# Substitutions in a minibinder against ThiS

The target is the sulfur carrier protein ThiS from Peptostreptococcus: MAIINGKEVLAEGQSLLEYLHNQGFDLKRLAVEVNGTIIKRGTYGDYIINEYDRVEIVCFVGGG

The starting design is a 90-residue minibinder: DNEADVTINVTVKEGGEERKVDVQVRKEEDGNVIAIARIRTRKQTVNVAVEIPPKPYTAKTIKVKANRPGVTPDVVVNDDLSVDVTVYVQ

The site centers on the target strands bearing A31 to E33 and E56 to C59, together with nearby loops. Target A31, I38, V58 and F60 offer nonpolar surface, E33 and E56 negative charge, and R29, K40 and R41 positive charge. The binder meets them mainly with strands 3 to 6 and the following loop.

All structures and binding effects described here come from computation, not experiment. Every substitution is in the binder, and each candidate is compared with its parent, the best design up to that point.

## Candidate 1

Substituting N to A at position 47 gives a large predicted gain. This strand 5 residue gives up a hydrogen bond to target E33 but still rests against target E56. Binder I36 now reaches target V32, and binder R38 forms a salt bridge with target E56, suggesting that the smaller side chain lets the surfaces settle together. This candidate becomes the parent.

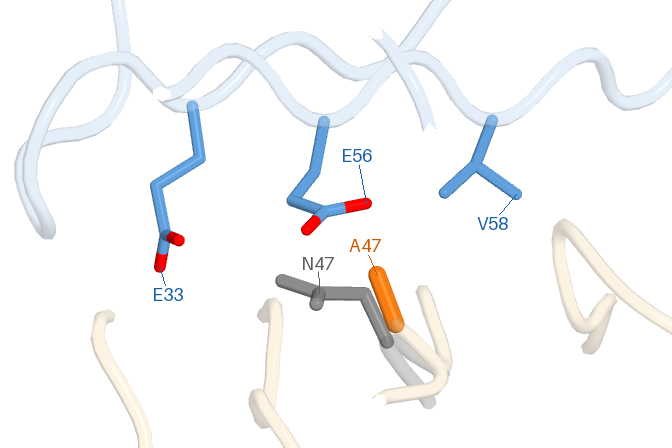
N to A at position 47, with the old side chain in gray, the new in orange, and target E33, E56 and V58 in blue. In every panel, a dashed line is a polar contact in that particular model; only those that persist from model to model count as bonds in the text.

## Candidate 2

Combining I to M at position 34, I to V at position 36 and E to T at position 51 causes a large predicted loss. In the parent, binder I34 only grazes the site, I36 covers target A31 to E33 and I38, and binder E51 pairs with target R29 and R41. The candidate cannot be placed reliably, so reduced packing and lost charge pairing are only possible causes.

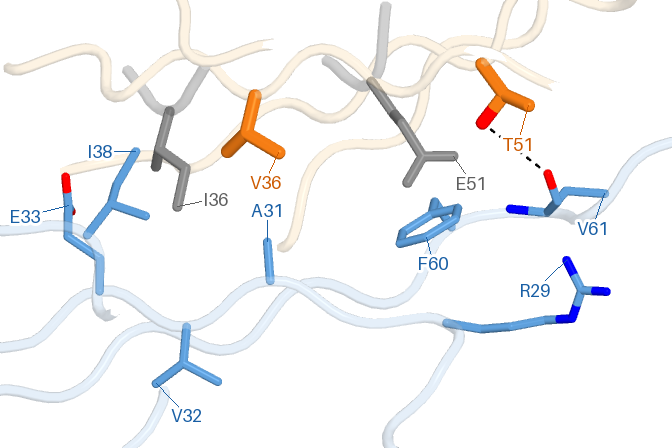
I to V at position 36 and E to T at position 51, with target R29, A31, I38 and F60.

## Candidate 3

A large predicted loss follows R to F at position 26 with E to T at position 51. Binder R26, on strand 3, previously lay against target I38 and K40, but no dependable complex emerges now. The substitution shared with candidate 2 points to the charge of binder E51, although neither candidate isolates it.

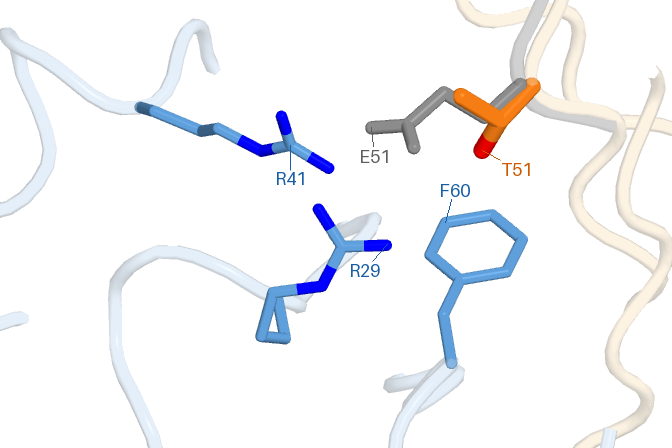
E to T at position 51, overlaid on the parent's pose, with target R29, R41 and F60.

## Candidate 4

On its own, N to V at position 67 produces a large predicted loss. The parent's loop asparagine hydrogen-bonds to target N5, E56 and the backbone of I57. A valine side chain can make none of these bonds, which may be why the binder's placement becomes uncertain.

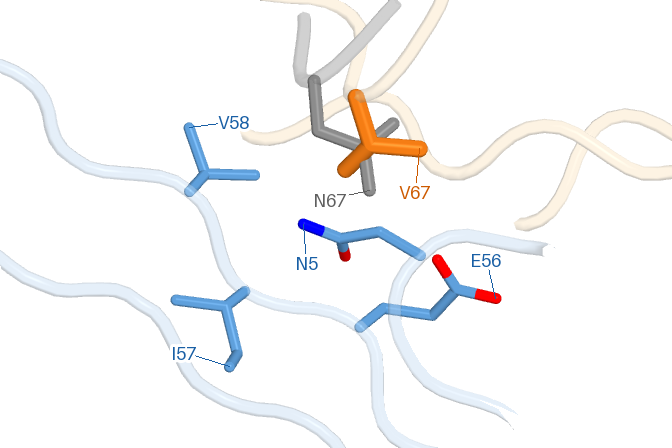
N to V at position 67, with target N5, E56, I57 and V58.

## Candidate 5

Pairing V to A at position 25 with K to Q at position 65 yields a predicted gain. Binder residue 25 remains marginal to the site. On strand 6, residue 65 shifts from target F60 and G64 to V58 and F60, and binder K63 no longer lies near the like charge of target R29. Better packing and less repulsion may contribute, but the two effects of substitution cannot be separated. Both are carried forward.

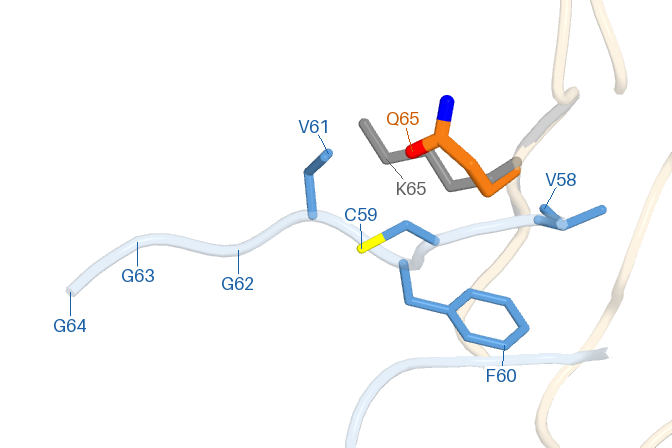
K to Q at position 65, with target V58 through G64.

## Candidate 6

The substitution A to Q at position 49 brings a large predicted loss. In the parent, this strand 5 methyl group sits against target V58 and F60. A longer, polar side chain probably fits poorly there, and no trustworthy binding mode remains.

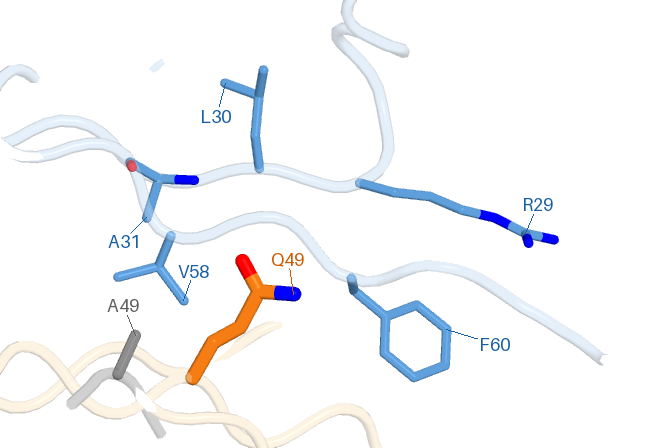
A to Q at position 49, with target A31, V58 and F60.

## Candidate 7

With R to L at position 26 and N to Y at position 67, the result is a large predicted loss. Binder L26 keeps the contacts with target I38 and K40. Binder Y67 still hydrogen-bonds to target E56, but no longer to N5 or the I57 backbone. Those missing bonds are the likelier cause, in line with candidate 4.

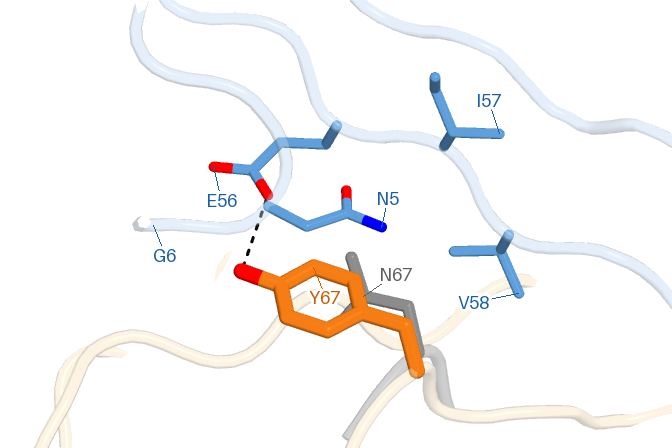
N to Y at position 67, with target N5, E56, I57 and V58.

## Candidate 8

Together, A to Q at position 49 and V to L at position 50 lead to a large predicted loss. The complex is too uncertain to interpret. Binder V50 only skims target F60 in the parent, and candidate 6 suggests that glutamine at position 49 is enough to explain the result.

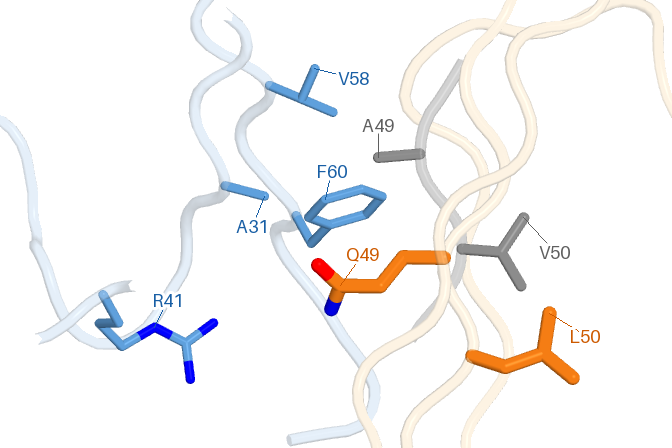
A to Q at position 49 and V to L at position 50, with target A31, R41, V58 and F60.

## Candidate 9

Substituting R to K at position 68 leaves predicted binding about the same. This loop residue loses its hydrogen bond to the target N5 backbone, while binder Q24 gains one to the target I38 backbone, perhaps in compensation. The parent is retained.

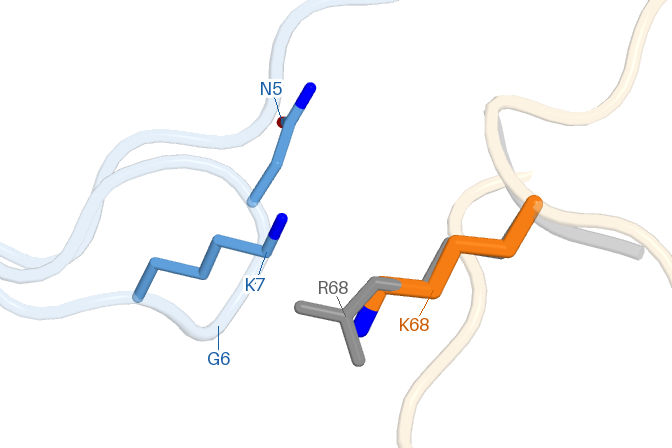
R to K at position 68, with target N5, G6 and K7.

## Candidate 10

Little predicted change follows A to S at position 35 with I to L at position 36. Binder residue 35 hardly meets target I38 in either form. Its strand 4 neighbor L36 loses target V32 but keeps A31, E33 and I38, so a similar nonpolar side chain appears adequate. Neither substitution is kept.

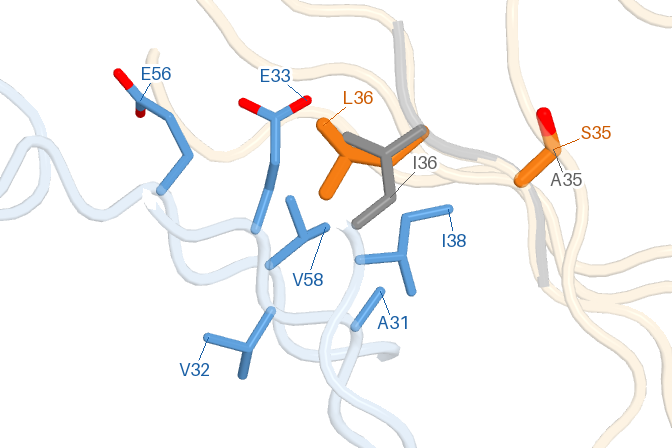
A to S at position 35 and I to L at position 36, with target A31, V32, E33 and I38.

## Candidate 11

Introducing I to Y at position 34 and R to N at position 68 gives a large predicted loss. Binder residue 34 moves from target A31 to F60 and a hydrogen bond with R41, while binder N68 disengages. Target R41 gains a salt bridge with binder D30 but loses its bonds to binder E28 and E51. Binder R40 and K63 also approach target R54 and R29, respectively. These rearranged charges may account for the cost.

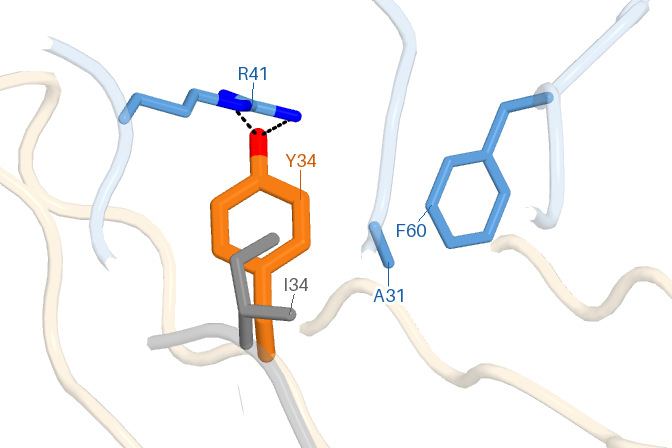
I to Y at position 34, with target A31, R41 and F60.

## Candidate 12

The combination of K to A at position 27, E to N at position 28 and N to F at position 67 incurs a large predicted loss. In the parent, binder K27 brushes target K40 and binder E28 bonds to the target R41 backbone. No reliable arrangement is found. Removing the amide of binder N67 could suffice, although the strand 3 substitutions may contribute.

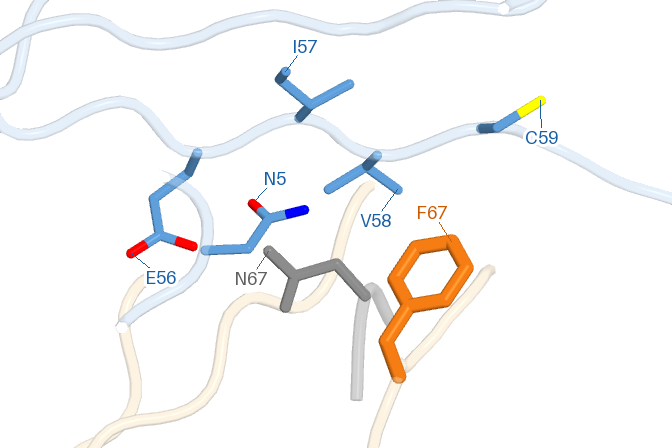
N to F at position 67, with target N5 and E56 through C59.

## Candidate 13

Taken together, A to V at position 25, R to V at position 26 and I to F at position 36 are predicted to be roughly neutral. Binder residue 25 stays peripheral, and V26 retains target I38 and K40. Binder F36 additionally reaches target E56 and V58, while binder I34 loses target A31, possibly offsetting the broader coverage. The parent stands.

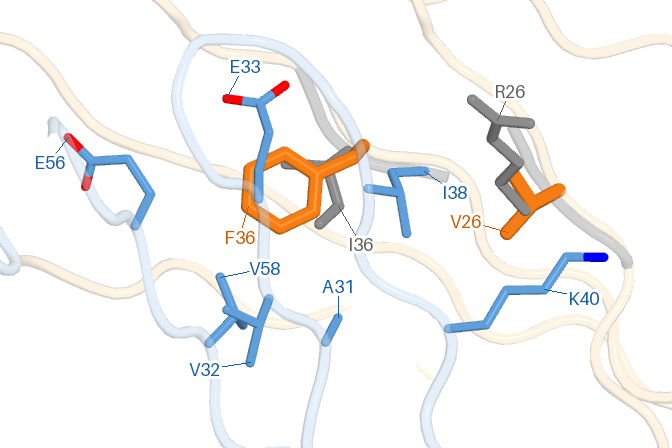
R to V at position 26 and I to F at position 36, with target A31, I38, K40, E56 and V58.

## Candidate 14

Substituting Q to W at position 24, K to L at position 63 and Q to F at position 65 results in a large predicted loss. The parent's Q24 bonds to the target G36 backbone, and binder K63 and Q65 both lie against target F60. The more hydrophobic candidate has no credible placement, so contacts cannot identify the cause.

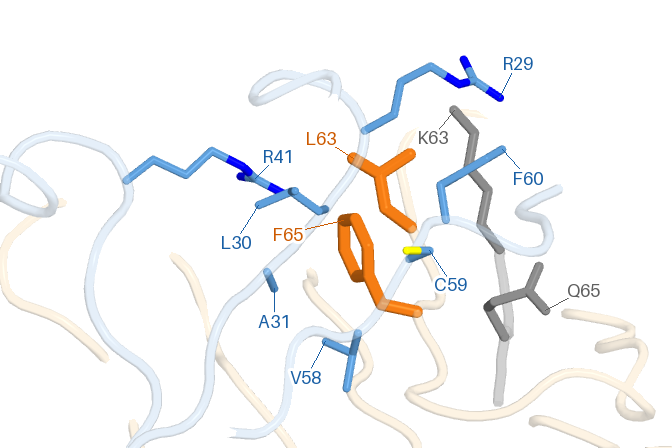
K to L at position 63 and Q to F at position 65, with target R29, V58 and F60.

## Candidate 15

For E to D at position 28 with A to I at position 49, the outcome is a large predicted loss. The binding geometry is unresolved. Isoleucine may crowd target V58 and F60, where alanine fitted, and the shorter aspartate may not reach the target R41 backbone.

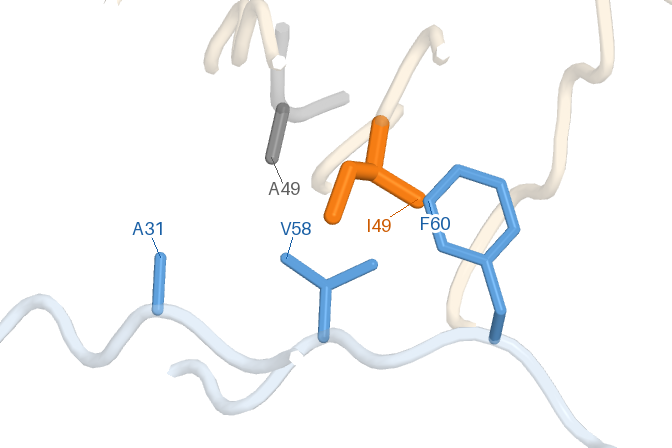
A to I at position 49, with target A31, V58 and F60.

## Candidate 16

The substitution N to M at position 2 makes no appreciable predicted difference. Neither side chain engages the target consistently from this N-terminal loop, and the parent is kept.

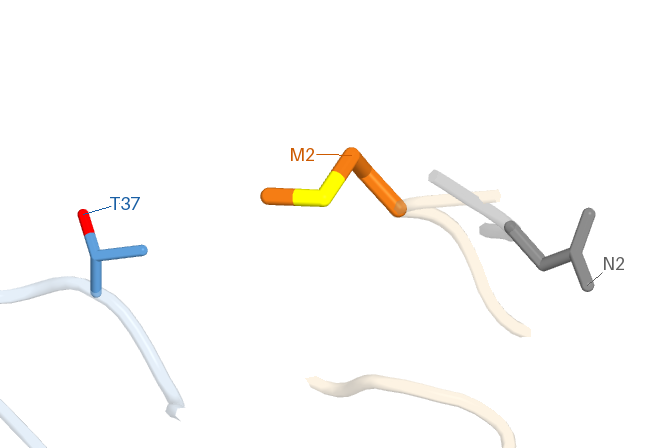
N to M at position 2, with the parent overlaid on the candidate's pose and target T37 shown.

## Candidate 17

Combining R to V at position 26, A to G at position 35 and V to A at position 64 produces a predicted gain. Binder V26 preserves the contacts with target I38 and K40, binder G35 loses a faint contact, and binder A64 stays at the fringe of target F60. Removing a positive charge beside target K40 might help, but candidate 13 does so without net benefit, and the contacts leave the gain unexplained. All three substitutions are carried forward.

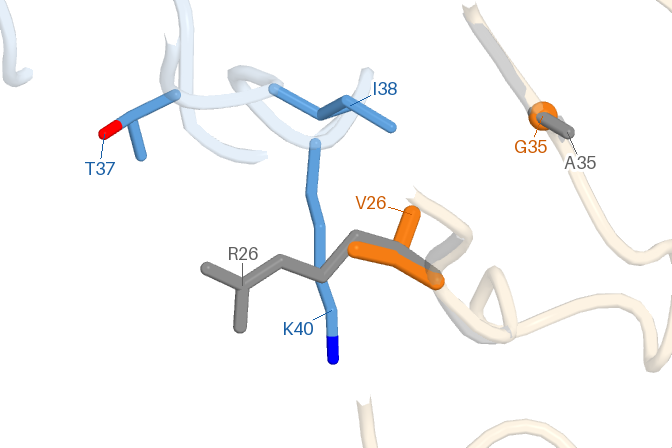
R to V at position 26 and A to G at position 35, with target T37, I38 and K40.

## Candidate 18

Substituting A to V at position 49 causes a large predicted loss. Valine adds target A31 to the contacts with V58 and F60, but binder I36 loses target V32, and binder Q65 loses target V58 and V61. The extra bulk probably props the surfaces apart, which would also fit the results with glutamine and isoleucine.

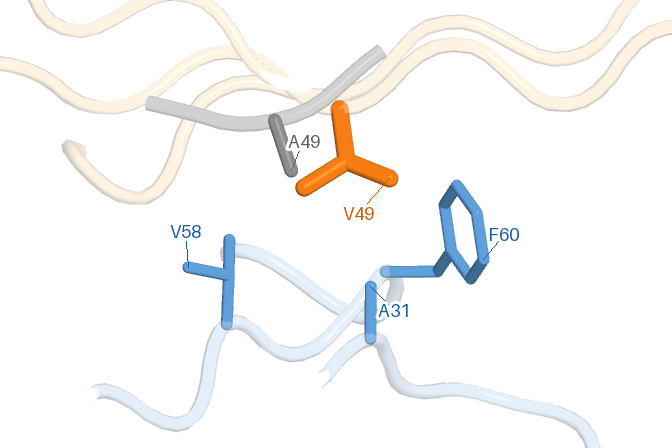
A to V at position 49, with target A31, V58 and F60.

## The best design and what the predictions favor

Candidate 17 is the best overall, with a large predicted gain over the start: DNEADVTINVTVKEGGEERKVDVQAVKEEDGNVIGIARIRTRKQTVAVAVEIPPKPYTAKTIKAQANRPGVTPDVVVNDDLSVDVTVYVQ

It carries V to A at position 25, R to V at position 26, A to G at position 35, N to A at position 47, V to A at position 64 and K to Q at position 65. Its interface is modelled with confidence.

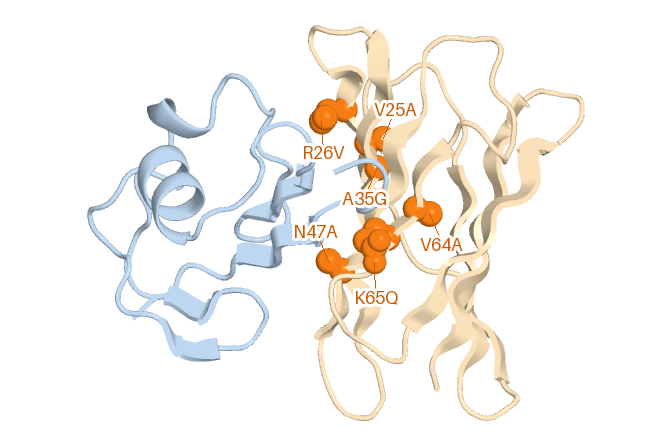
The final complex, with the target in pale blue, the binder in pale orange and side chains that differ from the start as orange spheres.

Against ThiS, the predictions favor small side chains on strand 5: binder A47 against target E56, and binder A49 against target V58 and F60. They also favor binder N67, whose amide bonds to target N5, E56 and the I57 backbone. Single substitutions support each of these choices.

Evidence elsewhere comes mostly from combined substitutions. Binder position 36 accepts nonpolar I, L or F over target A31 and I38. The favored design also places V26 against target I38 and K40, binder Q65 against target V58 and F60, and acidic binder E28 and E51 beside target R41. The predictions argue against enlarging binder position 49 or putting a nonpolar or aromatic residue at 67. More tentatively, they discourage removing the charge at 51 or making positions 24, 63 and 65 hydrophobic together.